The starting design is a 69-residue minibinder with three helices, and the prediction finds no settled way for it to sit on its target, the small ribosomal subunit protein bS6 from Bacteroidota. All structures here are computed, and each outcome comes from comparing predicted interfaces, not from measurement.

Target sequence: MSNYEIVFLANPVLSDQQLDETSNKYLDFLKTKKSEVVNFESWGLKKLAYPIQNKTTAFYFLIEIKTEEVSGLSELEILFKRDERVLRWLVTKMDKHAVDYAVSRIKRLKKNKEESKK

Starting design: GEPAAILRANLGRFVLEFGSSASDESDLPKFLRRFRSEAREMGVSEDEIDEVEAELKEKIKKFFSQENQ

Modelled complex:
Amino acid sequence: MSNYEIVFLANPVLSDQQLDETSNKYLDFLKTKKSEVVNFESWGLKKLAYPIQNKTTAFYFLIEIKTEEVSGLSELEILFKRDERVLRWLVTKMDKHAVDYAVSRIKRLKKNKEESKK
Amino acid sequence: GEPAAILRANLGRFVLEFGSSASDESDLPKFLRRFRSEAREMGVSEDEIDEVEAELKEKIKKFFSQENQ
């Protein structure tokens, strides 16, 4: 059983319905590949530090999975590459310590943000 | 060491953080200084920090430039 973090950036011109269709496609695909979706996050529209395909913004999505069959990830990357709605993607293997660090860091960043408002 | 391996496994999050928070490429030096500071807090040696920083820079350039073939 291995943990993976999947991030993809979606075209900023997509409607809310198209964004739902896009994210559901990949969530459903992962379920057919014996992957457990542990977390799904929609970060909304974000400015890009560098334009991608002449776009200066993109919708960010994050999917965390546990899987024993990594072959589904190779198929996922092929699907991302063929999908015109997807601008970029990144798939990262996460061990327990890497996951713990990521969770801890997010909590720390959220706490700092709340403190600075005062 | 193990701290460096943990940091390497998290480079994808740093790429996305830079991409979503920076105005343009000129913010990269400031972002990398913060990255190096965080690596030191984790106990990563200066030699390993240089290596991981180079990896991060390359991932940022690759992710945001042209699509990979």

## Round 1: I6T and G12M

What do I6T and G12M, both in the binder's first helix, do?

Result: Predicted binding is reduced. Neither version has a reliable placement, so contacts cannot say why.

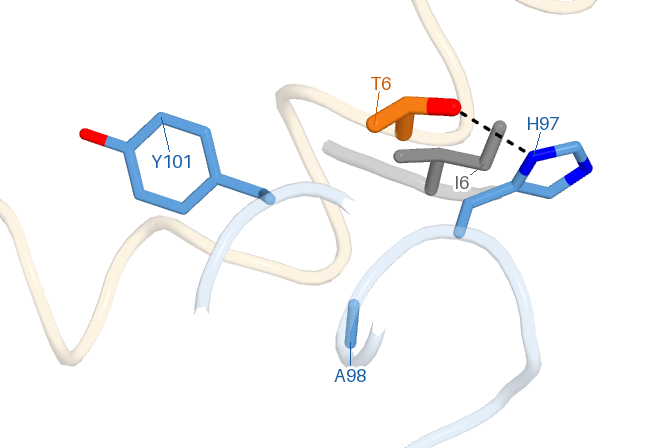
I6T near target His97, Ala98 and Tyr101, with the old side chain gray, the new one orange and target residues blue. Here and below, any dashes link polar atoms that lie close in one sampled model; the discussion ignores those that don't recur across predictions.

## Round 2: F63D, F64Y and N68L

How do F63D, F64Y and N68L fare near the binder's C-terminus?

Result: The variant comes out behind in the prediction. It still finds no definite site, leaving the loss unexplained.

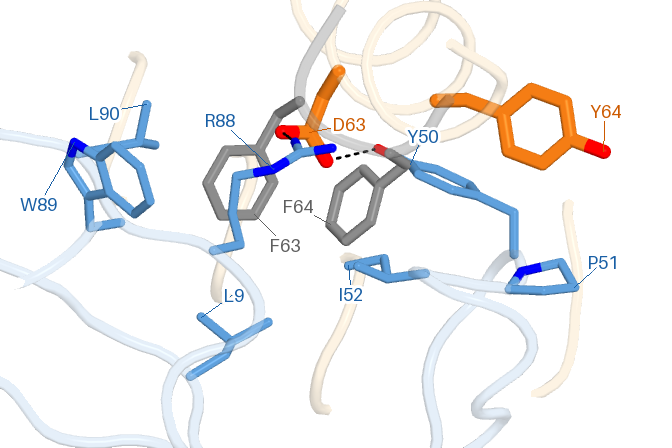
F63D and F64Y with target Leu9, Tyr50, Arg88, Trp89 and Leu90.

## Round 3: F18I and E67K

What about F18I in helix 1 with E67K in the tail?

Result: This is a poorer predicted binder, again without a trustworthy interface to inspect.

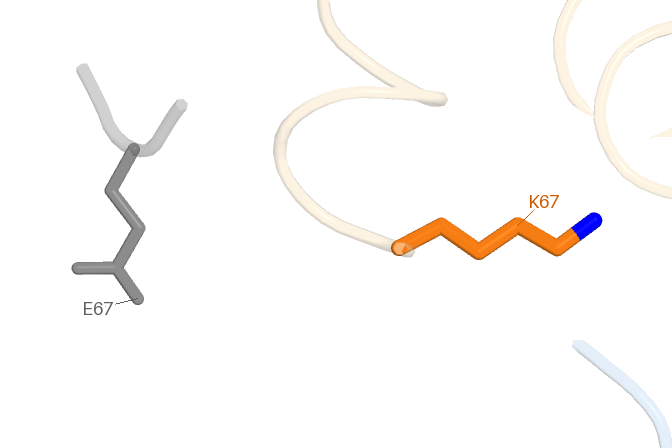
E67K, with the old binder laid onto the new pose and no target residue close enough to draw.

## Round 4: L7A, R34Q and I60M

What follows from one substitution per helix, L7A, R34Q and I60M?

Result: The trio is computed to be unfavorable. Where the binder sits remains uncertain.

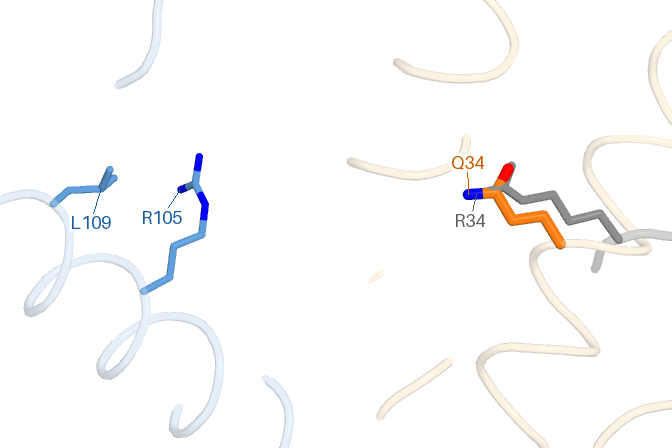
R34Q beside target Arg105 and Leu109.

## Round 5: F64M

Does F64M, exchanging a ring for a flexible chain, suit helix 3?

Result: Predicted binding is reduced, with no dependable contacts to explain it.

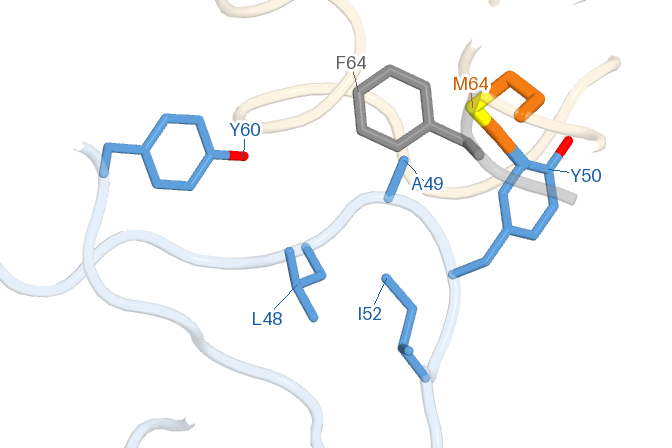
F64M with target Leu48, Ala49, Tyr50, Ile52 and Tyr60.

## Round 6: N10H and F63Y

What happens with N10H in helix 1 and F63Y in helix 3?

Result: The pair comes out behind in the prediction, and docking stays unresolved. The starting design is still the parent sequence, the one on which new substitutions are made.

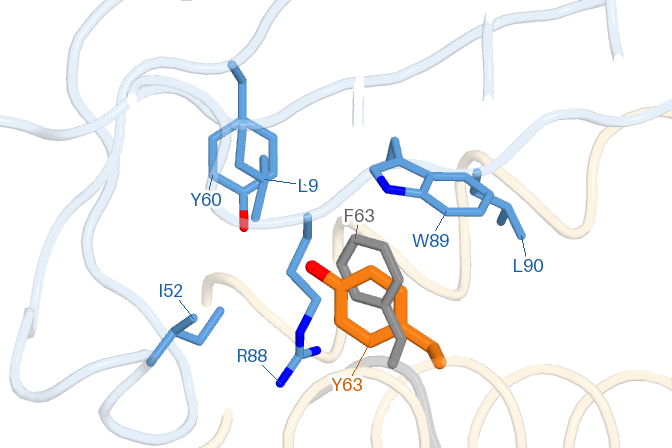
F63Y among target Leu9, Tyr60, Arg88, Trp89 and Leu90.

## Round 7: E17L, G19M and D24S

How does the design respond to E17L and G19M in helix 1, plus D24S in the following loop?

Result: Predicted binding is improved, and the binder now takes a definite position. Its Leu17 rests against target Trp43. Its Met19 nestles among target Leu48, Tyr50 and Tyr60, with backbone hydrogen bonds to Ala49 and Tyr60, while binder Ser24 only grazes target Ala49.

Two new hydrophobic side chains plausibly anchor the helix on this aromatic surface, though no substitution was tested alone. All three enter the parent sequence.

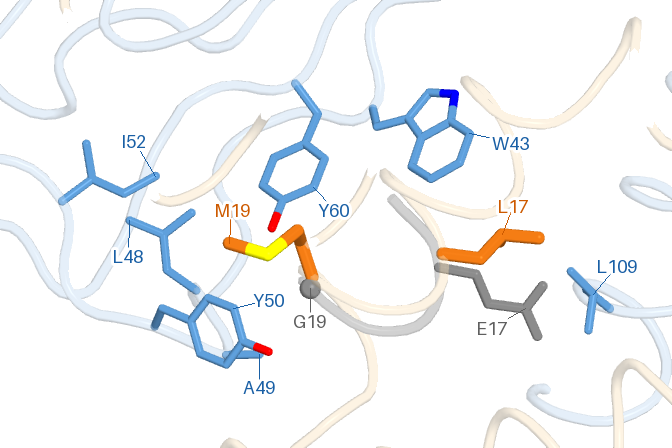
G19M and E17L with target Trp43, Leu48, Ala49, Tyr50 and Tyr60.

## Round 8: R13L and F63A

What is the effect of R13L in helix 1 together with F63A in helix 3?

Result: Predicted binding is sharply reduced, and the defined placement is lost. Binder Arg13 had formed salt bridges with target Glu41 and Glu64, while binder Phe63 lay against target Leu9, Arg88, Trp89 and Leu90. Removing the charge, the ring or both could be responsible.

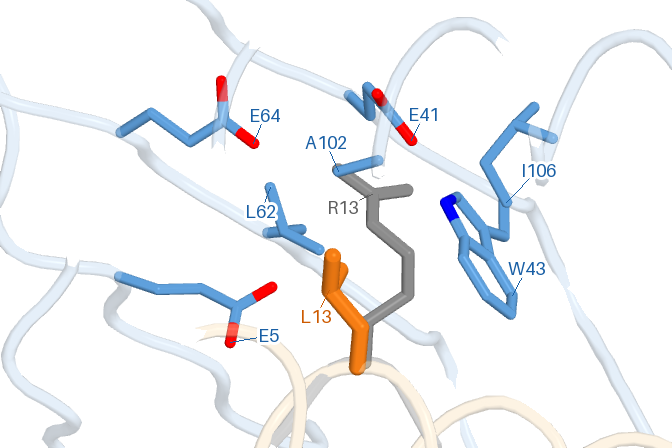
R13L laid onto the earlier design's pose, with target Glu5, Glu41, Leu62 and Glu64.

## Round 9: F18Y

What does adding a hydroxyl through F18Y do?

Result: It makes a poorer predicted binder. Binder Tyr18 still touches target Ala49, but hydrogen bonds to Tyr50 where phenylalanine had packed against it. Binder Met19 also loses its contact with that tyrosine. The new bond apparently does not repay the lost nonpolar packing.

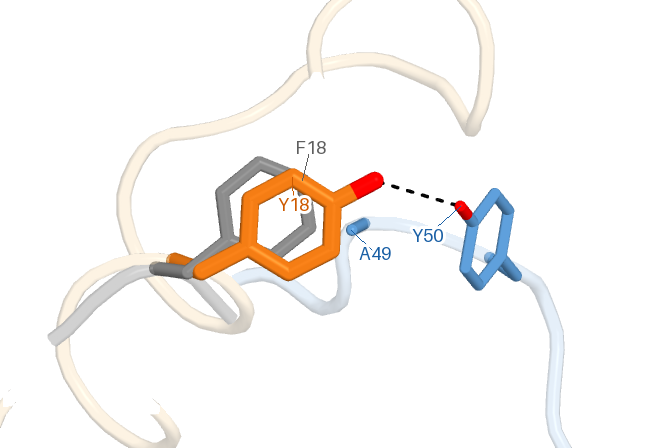
F18Y next to target Ala49 and Tyr50.

## Round 10: R13I and K59F

How do R13I and K59F, two swaps of positive charge for hydrophobic bulk, fare?

Result: The variant falls far behind in the prediction and no longer docks convincingly. Binder Lys59 had only brushed target Leu90, so losing the salt bridges of binder Arg13 is the likelier cause, though the pair cannot be separated.

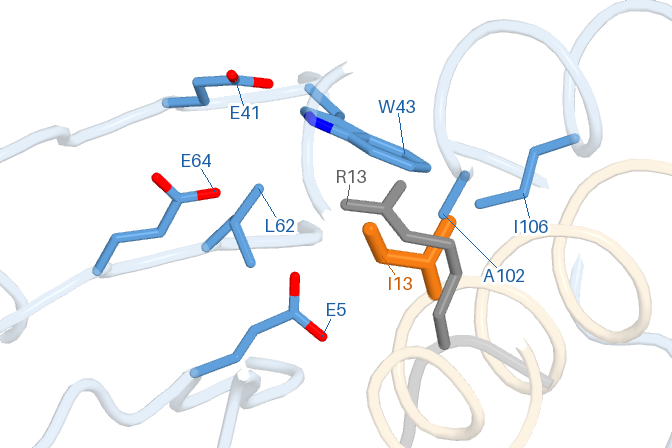
R13I with target Glu5, Glu41, Trp43 and Glu64.

## Round 11: F64M

What does F64M do in the current parent sequence?

Result: Predicted binding is greatly improved, and Met64 is carried forward. Like the phenylalanine, it lies against target Tyr50, but its backbone hydrogen bond moves from target Arg88 to Tyr50. Elsewhere, binder Val15 gains contact with target Leu90, and binder Met19 with target Ala49.

The flexible side chain may let both helices settle more closely. The same substitution was unfavorable in round 5, which suggests that its value depends on an interface already being in place.

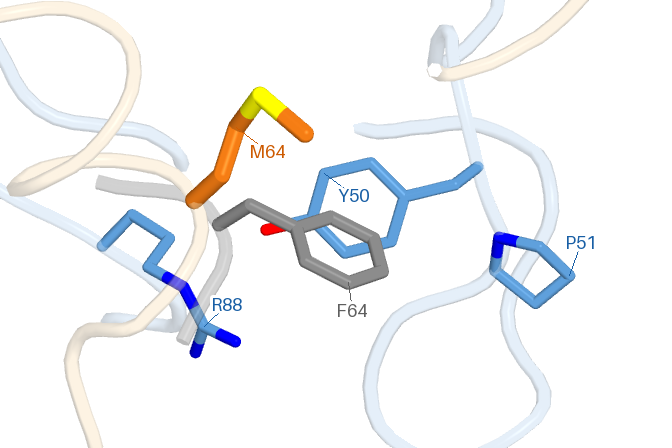
F64M beside target Tyr50, Pro51 and Arg88.

## Round 12: G12Y

What happens when G12Y puts an aromatic ring midway along helix 1?

Result: The substitution is computed to be strongly unfavorable, leaving no reliable docking. Binder Gly12 had approached closely enough for a backbone hydrogen bond to target Glu5, and there is probably no room for a tyrosine.

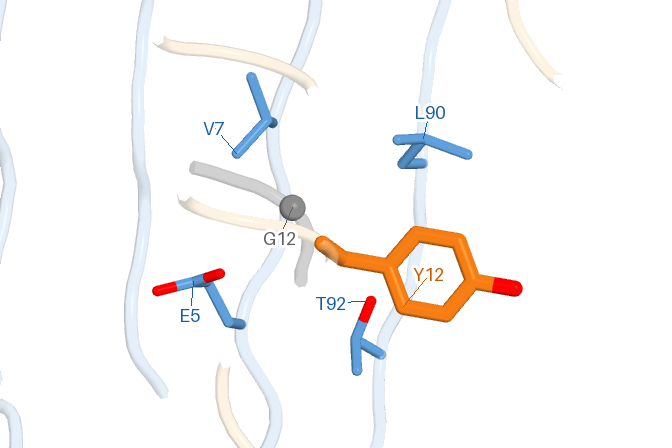
G12Y with target Glu5, Val7, Leu90 and Thr92.

## Round 13: A9S and E38L

What comes of A9S in helix 1 with E38L in helix 2?

Result: This is a better predicted binder, and both substitutions are kept. Binder Ser9 retains the contact with target Met94, gives up Ala98 and hydrogen bonds to the backbone of Asp95. Binder Leu38 reaches target Leu109, where the glutamate had no consistent partner. Either gain might outweigh what is lost, including binder Ile6's contact with target Tyr101.

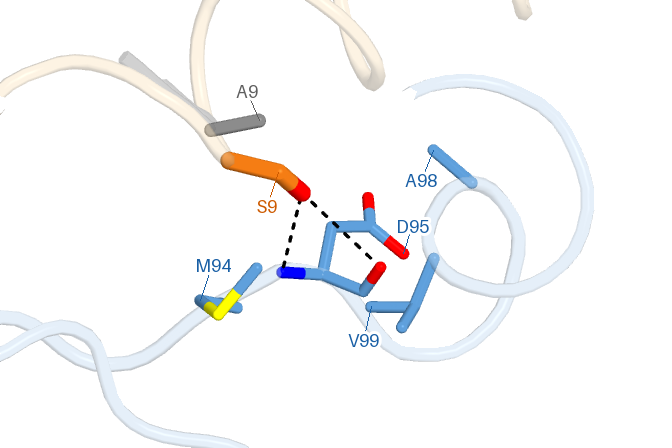
A9S near target Met94, Asp95, Ala98 and Val99.

## Round 14: R13E and F18M

How does a charge reversal, R13E, play out alongside F18M?

Result: Predicted binding is greatly reduced. Binder Glu13 gains a salt bridge with target Lys110, but forfeits those with Glu41 and Glu64 and sits near the like charges of Glu5 and Glu41. Repulsion is a reasonable explanation. However, binder Met18 hardly reaches target Ala49 and binder Met19 loses it, so weaker packing may contribute.

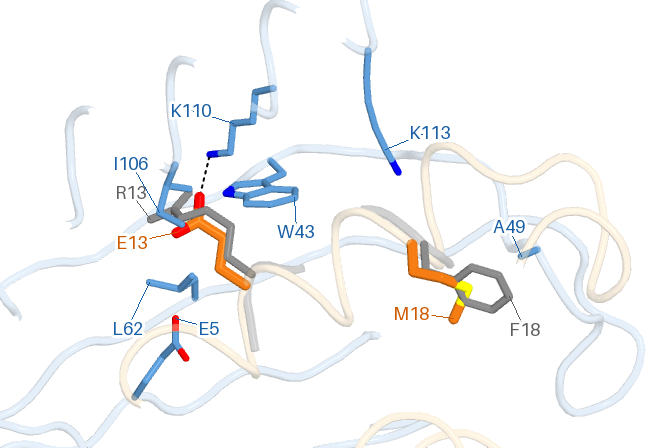
R13E and F18M with target Glu5, Trp43, Ala49, Leu62 and Lys110.

## Round 15: L17Y and E67P

What do L17Y in helix 1 and E67P in the tail bring?

Result: The variant comes out ahead in the prediction and becomes the parent sequence. Binder Tyr17 leans on target Trp43 as leucine did, binder Pro67 makes a new, glancing contact with target Arg88, and binder Ile6 regains target Tyr101. Pairing two aromatic rings may help, but these modest changes single out no cause.

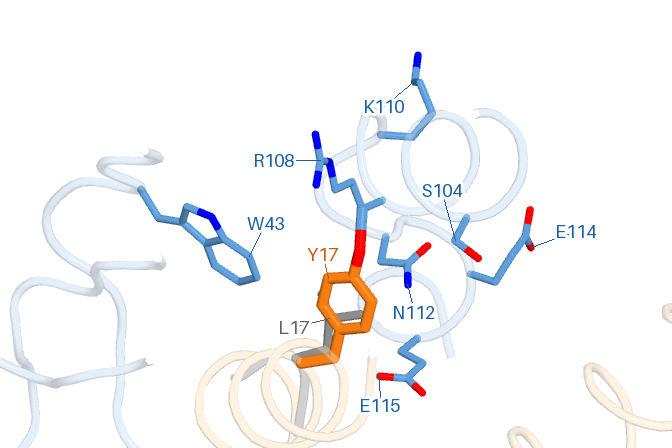
L17Y with target Trp43, Ser104, Arg108 and Lys110.

## Round 16: E55R

Does reversing a charge in helix 3 with E55R matter?

Result: Predicted binding is essentially unchanged. Neither side chain keeps in contact with the target, which probably explains the indifference. The parent sequence retains Glu55.

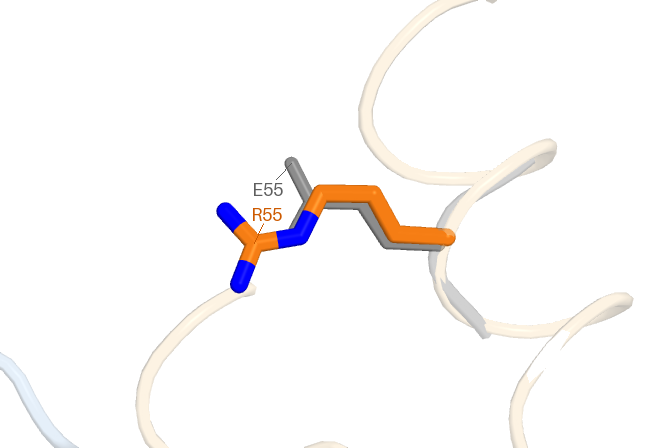
E55R, with no target residue near enough to draw.

## Round 17: P3G, Y17L and S23D

What if P3G and S23D accompany a return to leucine, Y17L?

Result: The prediction comes out about level, and none is adopted. Binder Leu17 still meets target Trp43, binder Gly3 skims target Tyr101, and binder Asp23 turns a faint contact with target Lys47 into a salt bridge. The effects could be small or could cancel.

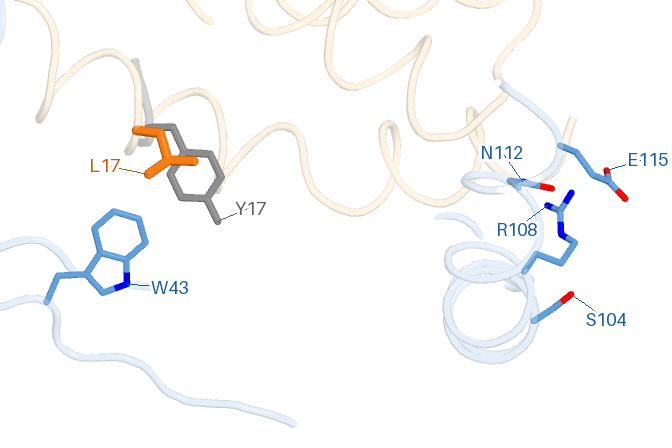
Y17L with target Trp43, Ser104, Arg108 and Asn112.

## Round 18: S9F and N68S

How do S9F in helix 1 and N68S in the tail affect the design?

Result: It becomes a much poorer predicted binder. Binder Phe9 touches more of the target, including Glu64, Tyr101 and Arg105, but loses the hydrogen bond to Asp95. Binder Ser68 lacks asparagine's hydrogen bond to target Arg88.

Binder Arg13 also loses its backbone bond to target Glu5, and binder Val15 leaves target Leu90. The bulky ring may be levering helix 1 out of place, although the tail substitution could share the blame.

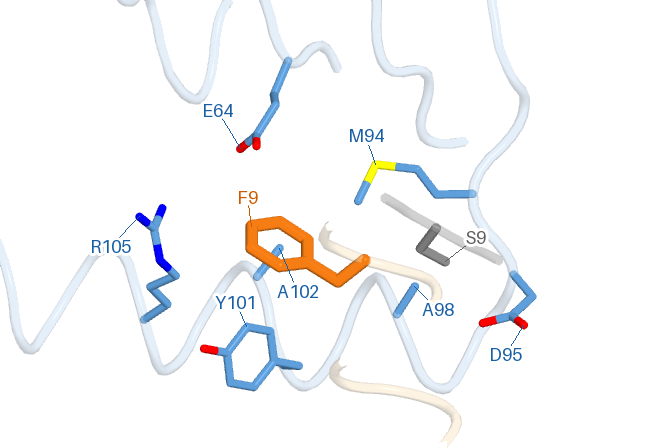
S9F among target Glu64, Met94, Asp95, Tyr101 and Arg105.

## Round 19: S20I

What does S20I do near the end of helix 1?

Result: It is computed to be unfavorable. Binder Ile20 adds contact with target Trp43, but its backbone hydrogen bond switches from target Tyr60 to Lys47. Binder Met19 loses its own bond to target Tyr60, and binder Phe18 parts from target Ala49. The branched side chain seems to displace its neighbors.

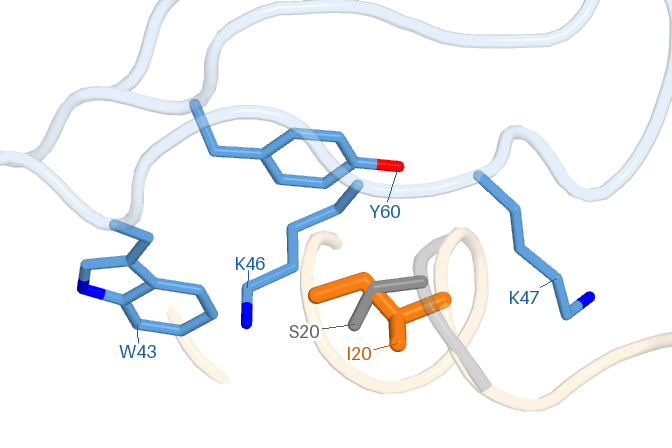
S20I with target Trp43, Lys46, Lys47 and Tyr60.

## What this target wants

The best design is the one from round 15, a far better predicted binder than the start, with a confidently modelled interface. It carries A9S, E17Y, G19M, D24S, E38L, F64M and E67P.

Final design: GEPAAILRSNLGRFVLYFMSSASSESDLPKFLRRFRSLAREMGVSEDEIDEVEAELKEKIKKFMSQPNQ

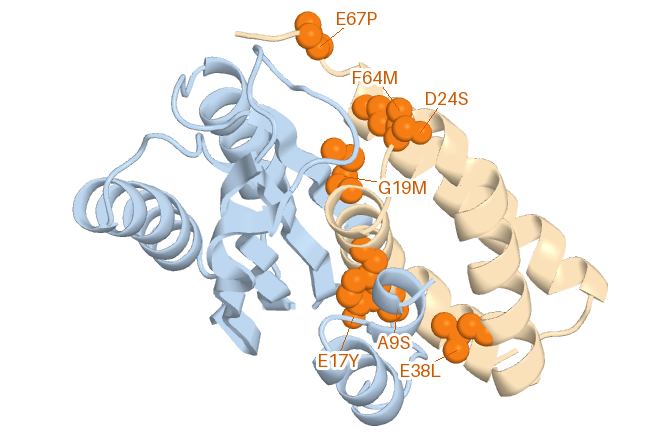
The final complex, with the target pale blue, the binder pale orange and side chains that differ from the start as orange spheres.

The predictions favor a first helix that matches the changing chemistry of the target's strands. Binder Arg13 supplies positive charge opposite target Glu41 and Glu64. Every variant replacing it falls far behind, though each carries a second substitution. Further along, the preference is hydrophobic: binder Leu16 and a tyrosine or leucine at 17 meet target Trp43, binder Phe18 meets target Ala49, and binder Met19 lies among target Leu48, Tyr50 and Tyr60.

Helix 3 provides another modelled anchor, with binder Phe63 against target Leu9, Trp89 and Leu90. Once the binder is seated, flexible methionine at 64 is favored over phenylalanine beside target Tyr50. In the tail, binder Gln66 and Asn68 add hydrogen bonds to target Arg88.

Where helix 1 approaches closely, the predictions favor small residues: Gly12, Ser20 and, less certainly, Ser9. They argue against bulk at those binder positions, a hydroxyl on Phe18, or removal of the positive charge at 13. Extra contacts tend not to improve predicted binding when they cost neighboring residues their packing and backbone hydrogen bonds.